# Refining a nanobody against a CGNR zinc finger protein

The surface this nanobody covers has two main parts: a patch of helices near the target's N terminus, and a C-terminal helix flanked by loops and a short strand. The target is a CGNR zinc finger domain-containing protein from Glycomyces, possibly a single domain of it.

Target sequence: MANVGNTRAEILARVPLALVNTFHTRRGKTCDDLTAPGQLADWLGSAATELATPLPESALRGVTEDDLRDARELRDAVRSIIAAFVDGRVPDGESRRRLNRRAAAAPGWPQLHWDRMPVREHHSDAPPLSAALAEVAGIAVDLFASEARESITACASPECIRYFAKVDPRRKWCSLECGNRARVTRHYRKHHR

Starting nanobody: QVQLQESGGGLVQAGGSLRLSCAASGSSFRINSMGWYRQAPGKQRELVAHSFSDGDTYYADSVKGRFTISRDNAKNTVYLQMNSLKPEDTAVYYCNAGLMNIFGDDYEYWGQGTQVTVSS

Predicted complex (target, then binder):
Amino acid sequence: MANVGNTRAEILARVPLALVNTFHTRRGKTCDDLTAPGQLADWLGSAATELATPLPESALRGVTEDDLRDARELRDAVRSIIAAFVDGRVPDGESRRRLNRRAAAAPGWPQLHWDRMPVREHHSDAPPLSAALAEVAGIAVDLFASEARESITACASPECIRYFAKVDPRRKWCSLECGNRARVTRHYRKHHR
Amino acid sequence: QVQLQESGGGLVQAGGSLRLSCAASGSSFRINSMGWYRQAPGKQRELVAHSFSDGDTYYADSVKGRFTISRDNAKNTVYLQMNSLKPEDTAVYYCNAGLMNIFGDDYEYWGQGTQVTVSS
């Protein structure tokens, strides 16, 4: 069930941007939310609502250092492509090849399960973590190959490196917090100088 | 389903102190920011103090030097230490919390409010 955004751009961008924005800023310094398998497990557990690949608790407990490496490689490739596109540059070929390789690493297909109610299931012969990362990569391919990519926008806050899907042309910030910081800064200047 | 529970309000004489607490419960999401607003009868709700996710703070001019916001991230709790209270500080104080999920969806939550009354 979709509980946010009705546009194709918002739908296609949700998971790829959630992955990319695991690399962000805090107090003006870069931070990386994917430095340990447990952090990847947490991220996948949160992302699972938007993925067709099943990610039961047992799969999340089994996240490995190799899974982490693969997720970081995918994130960095997707981020590099976004950065190039947003800056009006051609994405580097290596990032594109890494994205495509990940998408192909665990092919999947739909299955119909019908016990009491029909359910679409995603099936893959690969382990669940590999299948989930390949699904994320495939979503990123769909995003970049469609007009939805044109909505991807860098946050206007000077220290923020997050990207967001801009469907409201007036939106400048990735979050309420970045917007609130801008308002507070403007208020302070007016009242103290 | 985040719920904010304020406590610590009450009646105090001018010059006195109170400490408000606000505990957030009901979510595994990280709370990005927390703050305090107040509303006196017949007035608009105003920002009193705010704690950003990076540790920066903001105070309204009317409370600078008298109020201190702090937070305990392990308990998902924000505090407002209110010193040198004045009758003009009389208001309902509301806790506010901002939450962002991994997708960038923003959620804003408010407590039910706690009355602070400063007698002269």

All structures and binding outcomes here are computational predictions, not experimental measurements. Numbering runs sequentially along each chain, without an antibody scheme. Each variant is compared with the parent sequence, meaning the best design so far.

## 1. Positions 30, 102 and 106

The first variant changes R to S at position 30, I to F at 102 and D to S at 106. R30 in CDR1 has no stable contact. In CDR3, I102 rests against target A18, W43, S46 and A47, while D106 touches target S175 and hydrogen-bonds to the L176 backbone.

The variant ranks higher and becomes the parent sequence. F102 covers the same largely nonpolar patch, which its ring may fill more fully. S30 stays unengaged and S106 only grazes the target, while binder Y37 and H50 gain hydrogen bonds to target N180. No single change can take the credit.

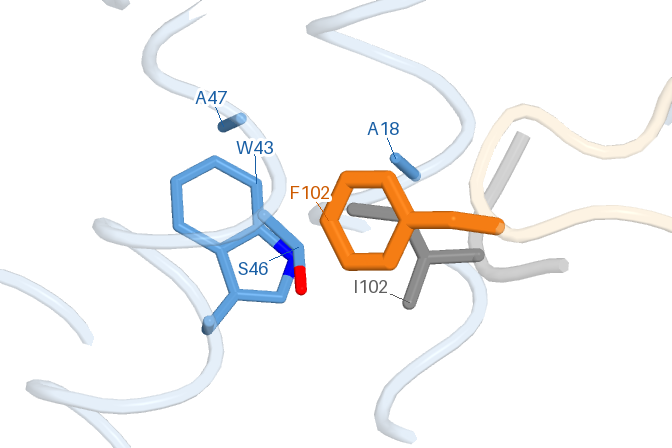
I to F at position 102 beside target A18, W43, S46 and A47, with the old side chain gray, the new one orange and target residues blue. Here and below, any dashes link polar atoms that lie close in one sampled model; the text follows the consensus of the predictions, so the two can differ.

## 2. Positions 54 and 98

Next come D to Q at position 54 in CDR2 and G to Y at 98 in CDR3. D54 contacts target R27 and forms a salt bridge with R181, but lies near the similarly charged E177. G98 just brushes target L176.

The predicted gain is large, and both changes are kept. Q54 hydrogen-bonds to target T25, lies against R181 and pairs backbones with R27. Y98 spreads across target L176, E177 and N180, while the bonds from binder Y37 and H50 disappear. Relieving charge repulsion and filling empty space could both contribute.

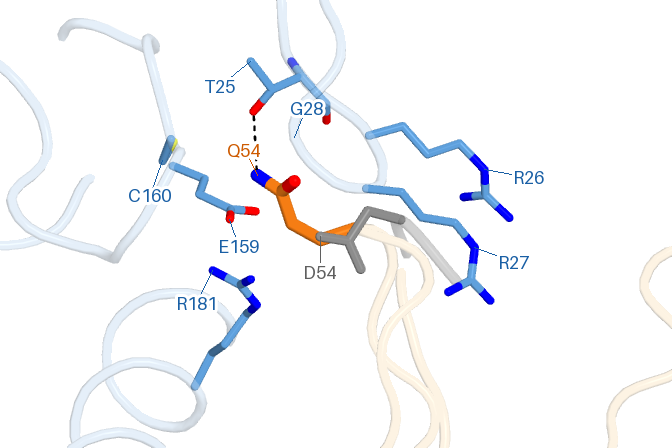
D to Q at position 54 near target T25, R27 and R181, with the old binder laid onto the new pose.

## 3. Positions 54 and 102

This variant restores two starting residues: Q to D at position 54 and F to I at 102. Q54 engages target T25, R27 and R181, and F102 covers the patch around target W43.

It ranks far worse, so the parent sequence stands. I102 touches the same residues as F102. D54 regains its salt bridge with target R181 but gives up T25, and neighboring CDR2 backbone bonds to target R26 and R27 vanish. The charge pair seems not to make up for these losses.

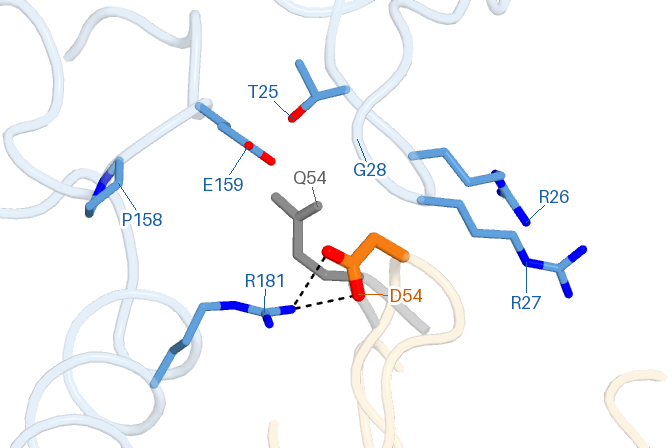
Q to D at position 54 among target T25, R26, R27 and R181.

## 4. Positions 53 and 59

Within CDR2, S changes to A at position 53 and Y to R at 59. S53 bonds to target E177 through its hydroxyl, and to R26 and E177 through its backbone. Y59 has no lasting contact.

The pair is predicted to weaken binding and is dropped. A53 retains the backbone bonds but has no hydroxyl to offer target E177, and binder F52 also loses touch with that glutamate. Since R59 makes no stable contact, the missing hydroxyl is the likelier cause.

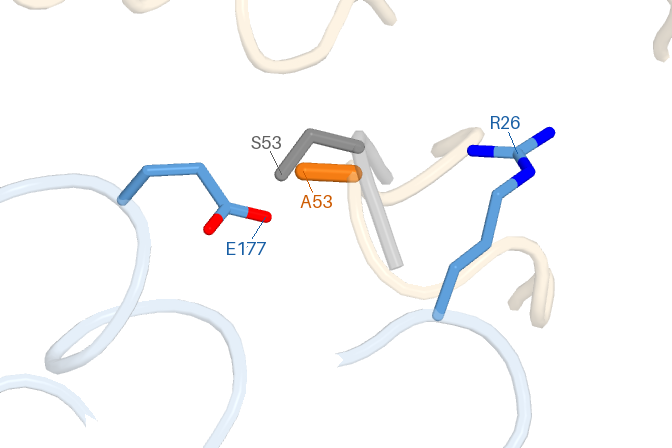
S to A at position 53 beside target R26 and E177.

## 5. Positions 28 and 32

In CDR1, S changes to T at position 28 and N to R at 32. S28 does not engage the target, and N32 only grazes target E177.

This variant outperforms the parent sequence in silico and replaces it. The new residues' contacts do not explain why: T28 remains unengaged, and R32 sits near another positive charge, target R162. The benefit may be indirect, as binder S33 gains a hydrogen bond to target E177, F52 reaches N180, and Q54 bonds to the T25 backbone.

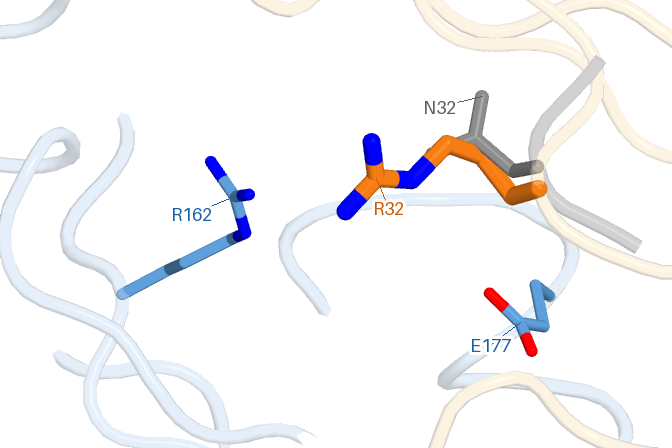
N to R at position 32 near target R162 and E177.

## 6. Positions 33 and 58

Here the changes are S to N at position 33 and Y to D at 58. S33 hydrogen-bonds to target E177, and Y58 leans on target V184.

A large predicted loss leaves the parent sequence in place. N33 bonds to target N180 instead of E177, and binder Q54 loses its backbone bond with target G28. D58 still meets V184, but a small charged group is probably a poor partner for valine.

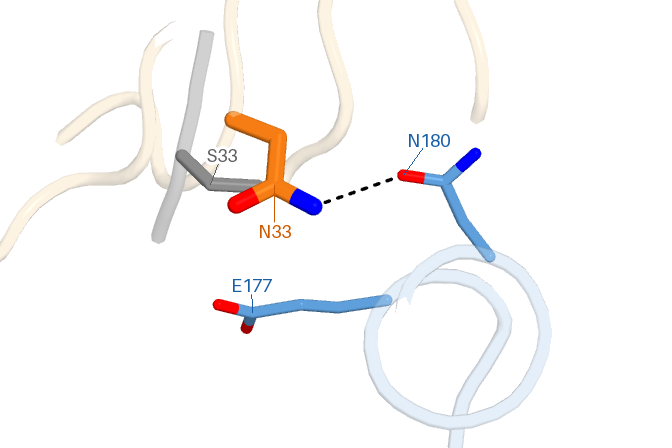
S to N at position 33 beside target E177 and N180.

## 7. Positions 54, 100 and 106

This variant combines Q to D at position 54, M to S at 100 and S to E at 106. Q54 grips the target's T25 to G28 stretch, and M100 lies against target R162. S106 now touches target S175 and bonds to the L176 backbone.

It ranks much lower and is set aside. E106 preserves the serine's contacts, but S100 no longer reaches R162. D54 pairs with target R181 while losing T25, and the bond from binder S33 to target E177 disappears. Positions 54 and 100 are the likelier sources of the loss.

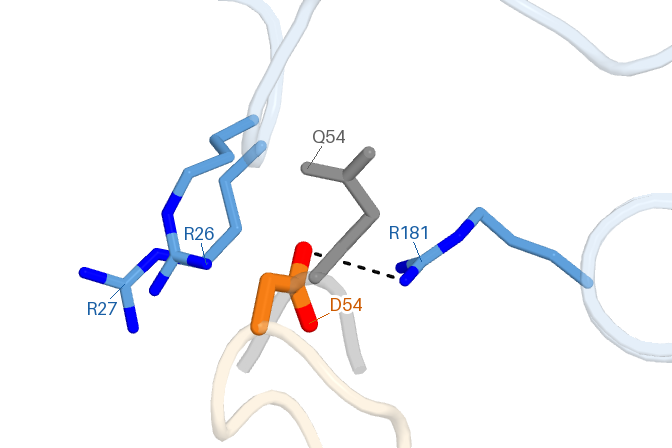
Q to D at position 54 near target R26, R27 and R181, with the old binder laid onto the new pose.

## 8. Positions 52, 103 and 105

The changes are F to Y at position 52, F to Q at 103 and D to E at 105. F52 lies across target E177, N180, R181 and V184. F103 rests on target R14 and E50, and D105 forms a salt bridge with R14.

The variant underperforms badly in silico and is discarded. No reliable binding arrangement emerges, so its contacts cannot be read. An added hydroxyl might crowd position 52, or glutamine might provide too little nonpolar surface at 103.

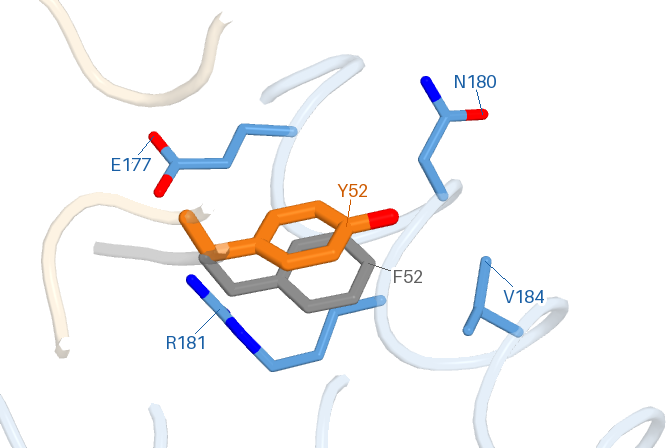
F to Y at position 52 with target E177, N180, R181 and V184.

## 9. Positions 32, 54 and 106

Three starting residues return: R to N at position 32, Q to D at 54 and S to D at 106. R32 sits near target R162, Q54 holds T25 to G28, and S106 bonds to the L176 backbone.

Binding is predicted to weaken sharply, and nothing is kept. D106 maintains the backbone bond, and N32 skims target E177. D54 again trades T25 for a salt bridge with target R181, while binder S33 and Y98 lose hydrogen bonds to target E177 and N180. The recurring pattern implicates aspartate at 54, although it is never tested alone.

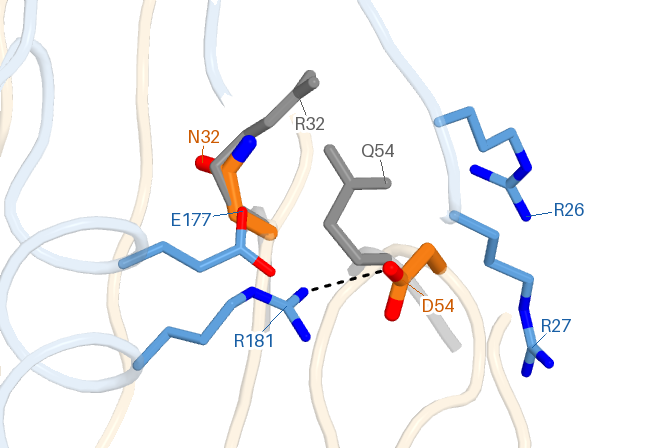
Q to D at position 54 and R to N at 32 near target R26, R27, E177 and R181, with the old binder laid onto the new pose.

## 10. Positions 53 and 54

Adjacent CDR2 residues change, S to H at position 53 and Q to Y at 54. Their side chains hydrogen-bond to target E177 and T25, respectively.

The parent sequence stays, as this variant ranks far lower. Both rings lie against target R26, and Y54 also touches C160 and R181, but the side-chain bonds to E177 and T25 are gone. Extra bulk appears to be a poor substitute for well-placed polar groups.

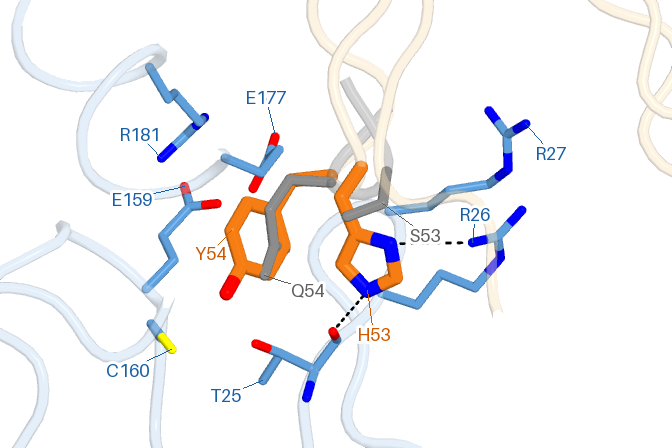
S to H at position 53 and Q to Y at 54 near target T25, R26, C160, E177 and R181.

## 11. Positions 54, 98 and 106

Now Q changes to T at position 54, Y to K at 98 and S to F at 106. Q54 bonds to target T25, Y98 covers L176 and E177 while bonding to N180, and S106 bonds to the L176 backbone.

The result is a steep predicted loss, with no dependable model of the complex, and the changes are dropped. Threonine may be too short to reach T25, lysine lacks tyrosine's flat face, and phenylalanine may be too bulky at 106.

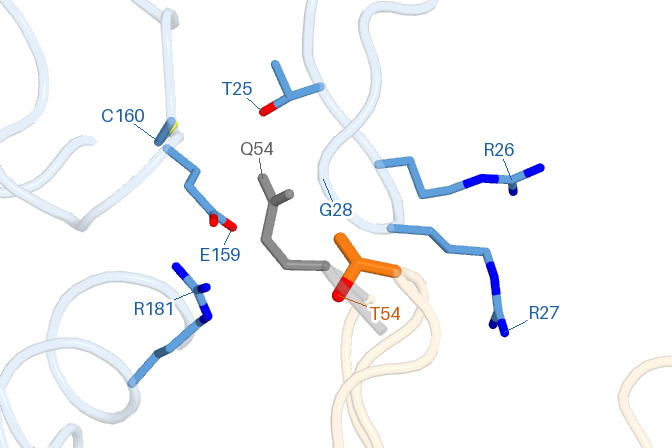
Q to T at position 54 near target T25, R27, G28 and R181, with the variant laid onto the earlier design's pose.

## 12. Positions 52 and 53

This variant changes F to E at position 52 and S to W at 53. F52 spans the target helix from E177 to V184, and S53 bonds to E177.

It ranks much worse and is not retained. E52 forms a salt bridge with target R181, but approaches the negative E177 and leaves N180 and V184. W53 lies against target H24 and R26, with no bond to E177. Repulsion and the loss of aromatic cover probably outweigh the new contacts.

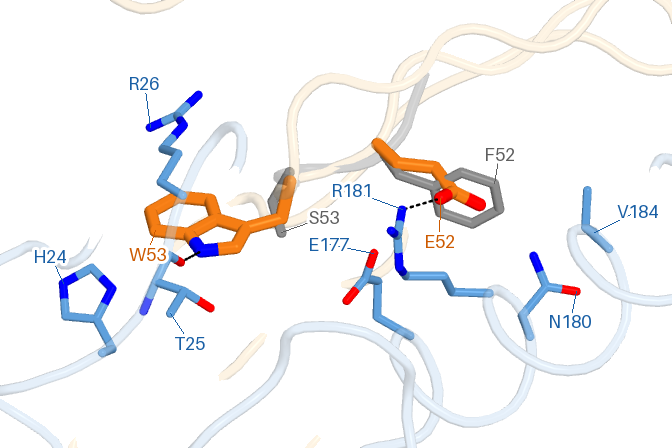
F to E at position 52 and S to W at 53 near target H24, R26, E177 and R181.

## 13. Positions 54 and 58

The next changes are Q to N at position 54 and Y to S at 58. Q54 reaches both the side chain and backbone of target T25, while Y58 covers target V184.

Predicted binding weakens greatly, so the parent sequence remains. The complex is too uncertain to interpret. Asparagine keeps the amide but may fall short of T25, and serine offers V184 little surface.

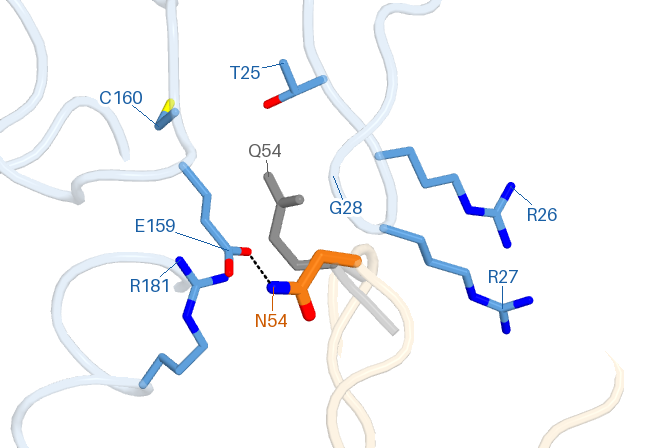
Q to N at position 54 near target T25, R27, G28 and R181.

## 14. Positions 54, 56 and 103

Here Q changes to W at position 54, D to E at 56 and F to H at 103. Q54 sits between target T25 and R181, D56 forms a salt bridge with R181, and F103 touches target R14 and E50.

Ranking far below the parent sequence, the variant is abandoned. It has no trustworthy placement on the target. Tryptophan could crowd the space beside T25, though a longer acid at 56 or a more polar ring at 103 could also be responsible.

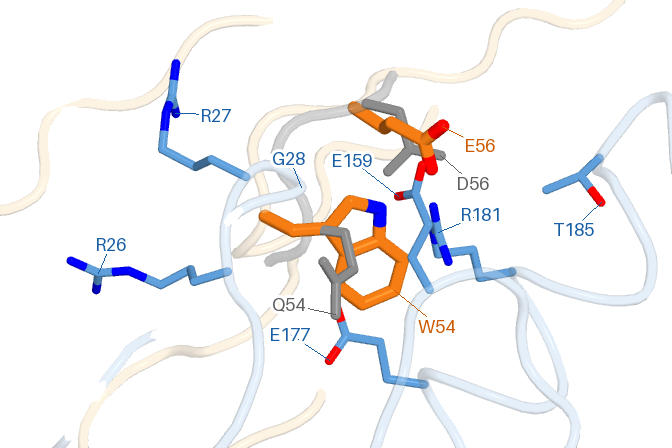
Q to W at position 54 and D to E at 56 near target R26, R27 and R181, with the variant laid onto the earlier design's pose.

## 15. Positions 58 and 98

Two tyrosines change, Y to F at position 58 and Y to W at 98. Y58 touches target V184, while Y98 lies on L176, E177 and N180 and hydrogen-bonds to N180.

The variant falls well behind in silico and is not carried forward. F58 still touches V184, but W98 loses L176 and the bond to N180. Binder S33 also stops bonding to target E177. This suggests that tyrosine's shape and hydroxyl matter at 98, though a role for the hydroxyl at 58 cannot be excluded.

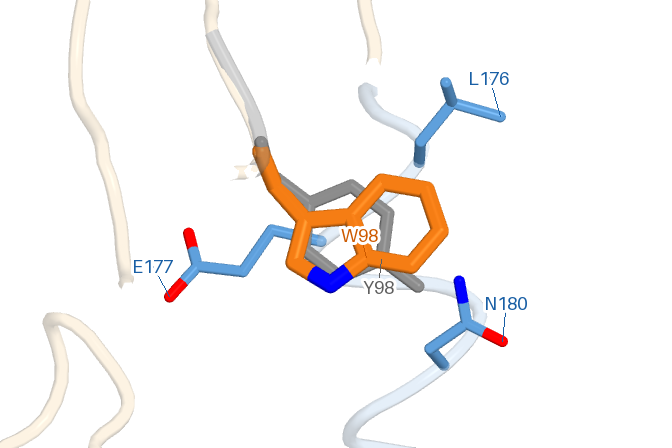
Y to W at position 98 beside target L176, E177 and N180.

## 16. Positions 52, 56 and 58

This CDR2 variant changes F to A at position 52, D to E at 56 and Y to M at 58. All three original residues face the target's C-terminal helix: F52 from E177 to V184, D56 at R181 and Y58 at V184.

Another large predicted loss leaves the parent sequence unchanged. No convincing complex is obtained. Removing both rings plausibly strips away much of the surface that fits this helix.

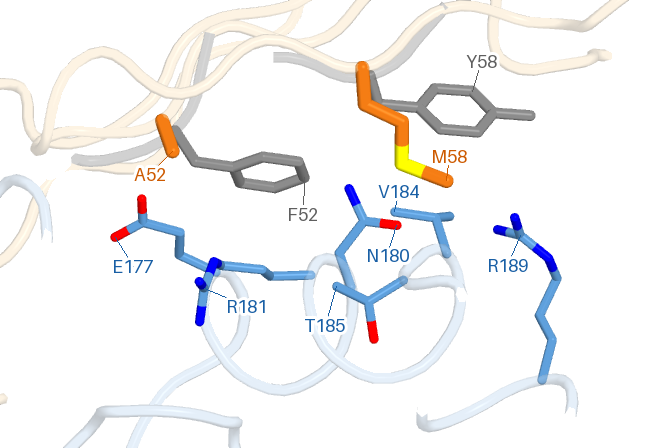
F to A at position 52 and Y to M at 58 near target E177, N180, R181 and V184, with the variant laid onto the earlier design's pose.

## What this target wants from a binder

The best design is variant 5, which carries T28, S30, R32, Q54, Y98, F102 and S106. It ranks far higher than the starting nanobody, and its interface is predicted with confidence.

Final sequence: QVQLQESGGGLVQAGGSLRLSCAASGSTFSIRSMGWYRQAPGKQRELVAHSFSQGDTYYADSVKGRFTISRDNAKNTVYLQMNSLKPEDTAVYYCNAYLMNFFGDSYEYWGQGTQVTVSS

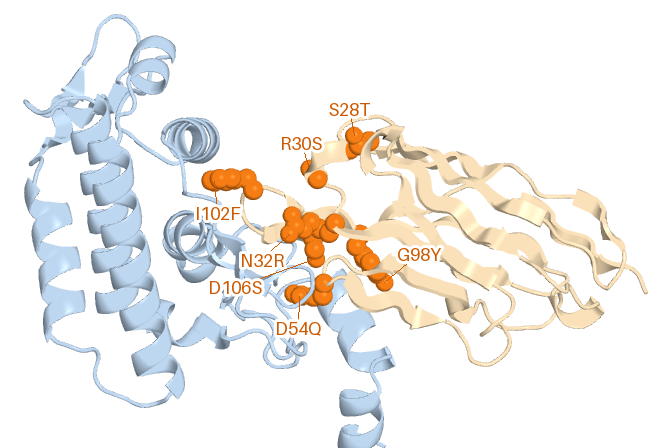
The whole final complex, with the target pale blue, the binder pale orange and side chains that differ from the start shown as orange spheres.

Because changes always come in groups, preferences at single positions are inferences. Along the target's C-terminal helix, the predictions favor aromatic cover from binder F52, Y58 and Y98, with Y98 also bonding to target N180. Small hydroxyl side chains at binder positions 33 and 53 suit target E177, and binder D56 supplies the charge partner for target R181. At position 54, the predictions favor glutamine, whose long neutral side chain reaches target T25 while its backbone pairs with the adjoining loop.

In CDR3, the favored arrangement places F102 on the patch around target W43, F103 against target R14 and E50, and D105 in a salt bridge with R14. Binder M100 adds contact with target R162. Position 106 looks less selective, since serine, aspartate and glutamate can all bond to the target's L176 backbone.

The predictions argue against acids at binder positions 52 and 54, where a salt bridge to target R181 comes at the expense of other contacts and can put a negative charge near E177. They also disfavor bulky rings at 53 and 54, shorter side chains at 54, and replacing the aromatic residues that cover the helix.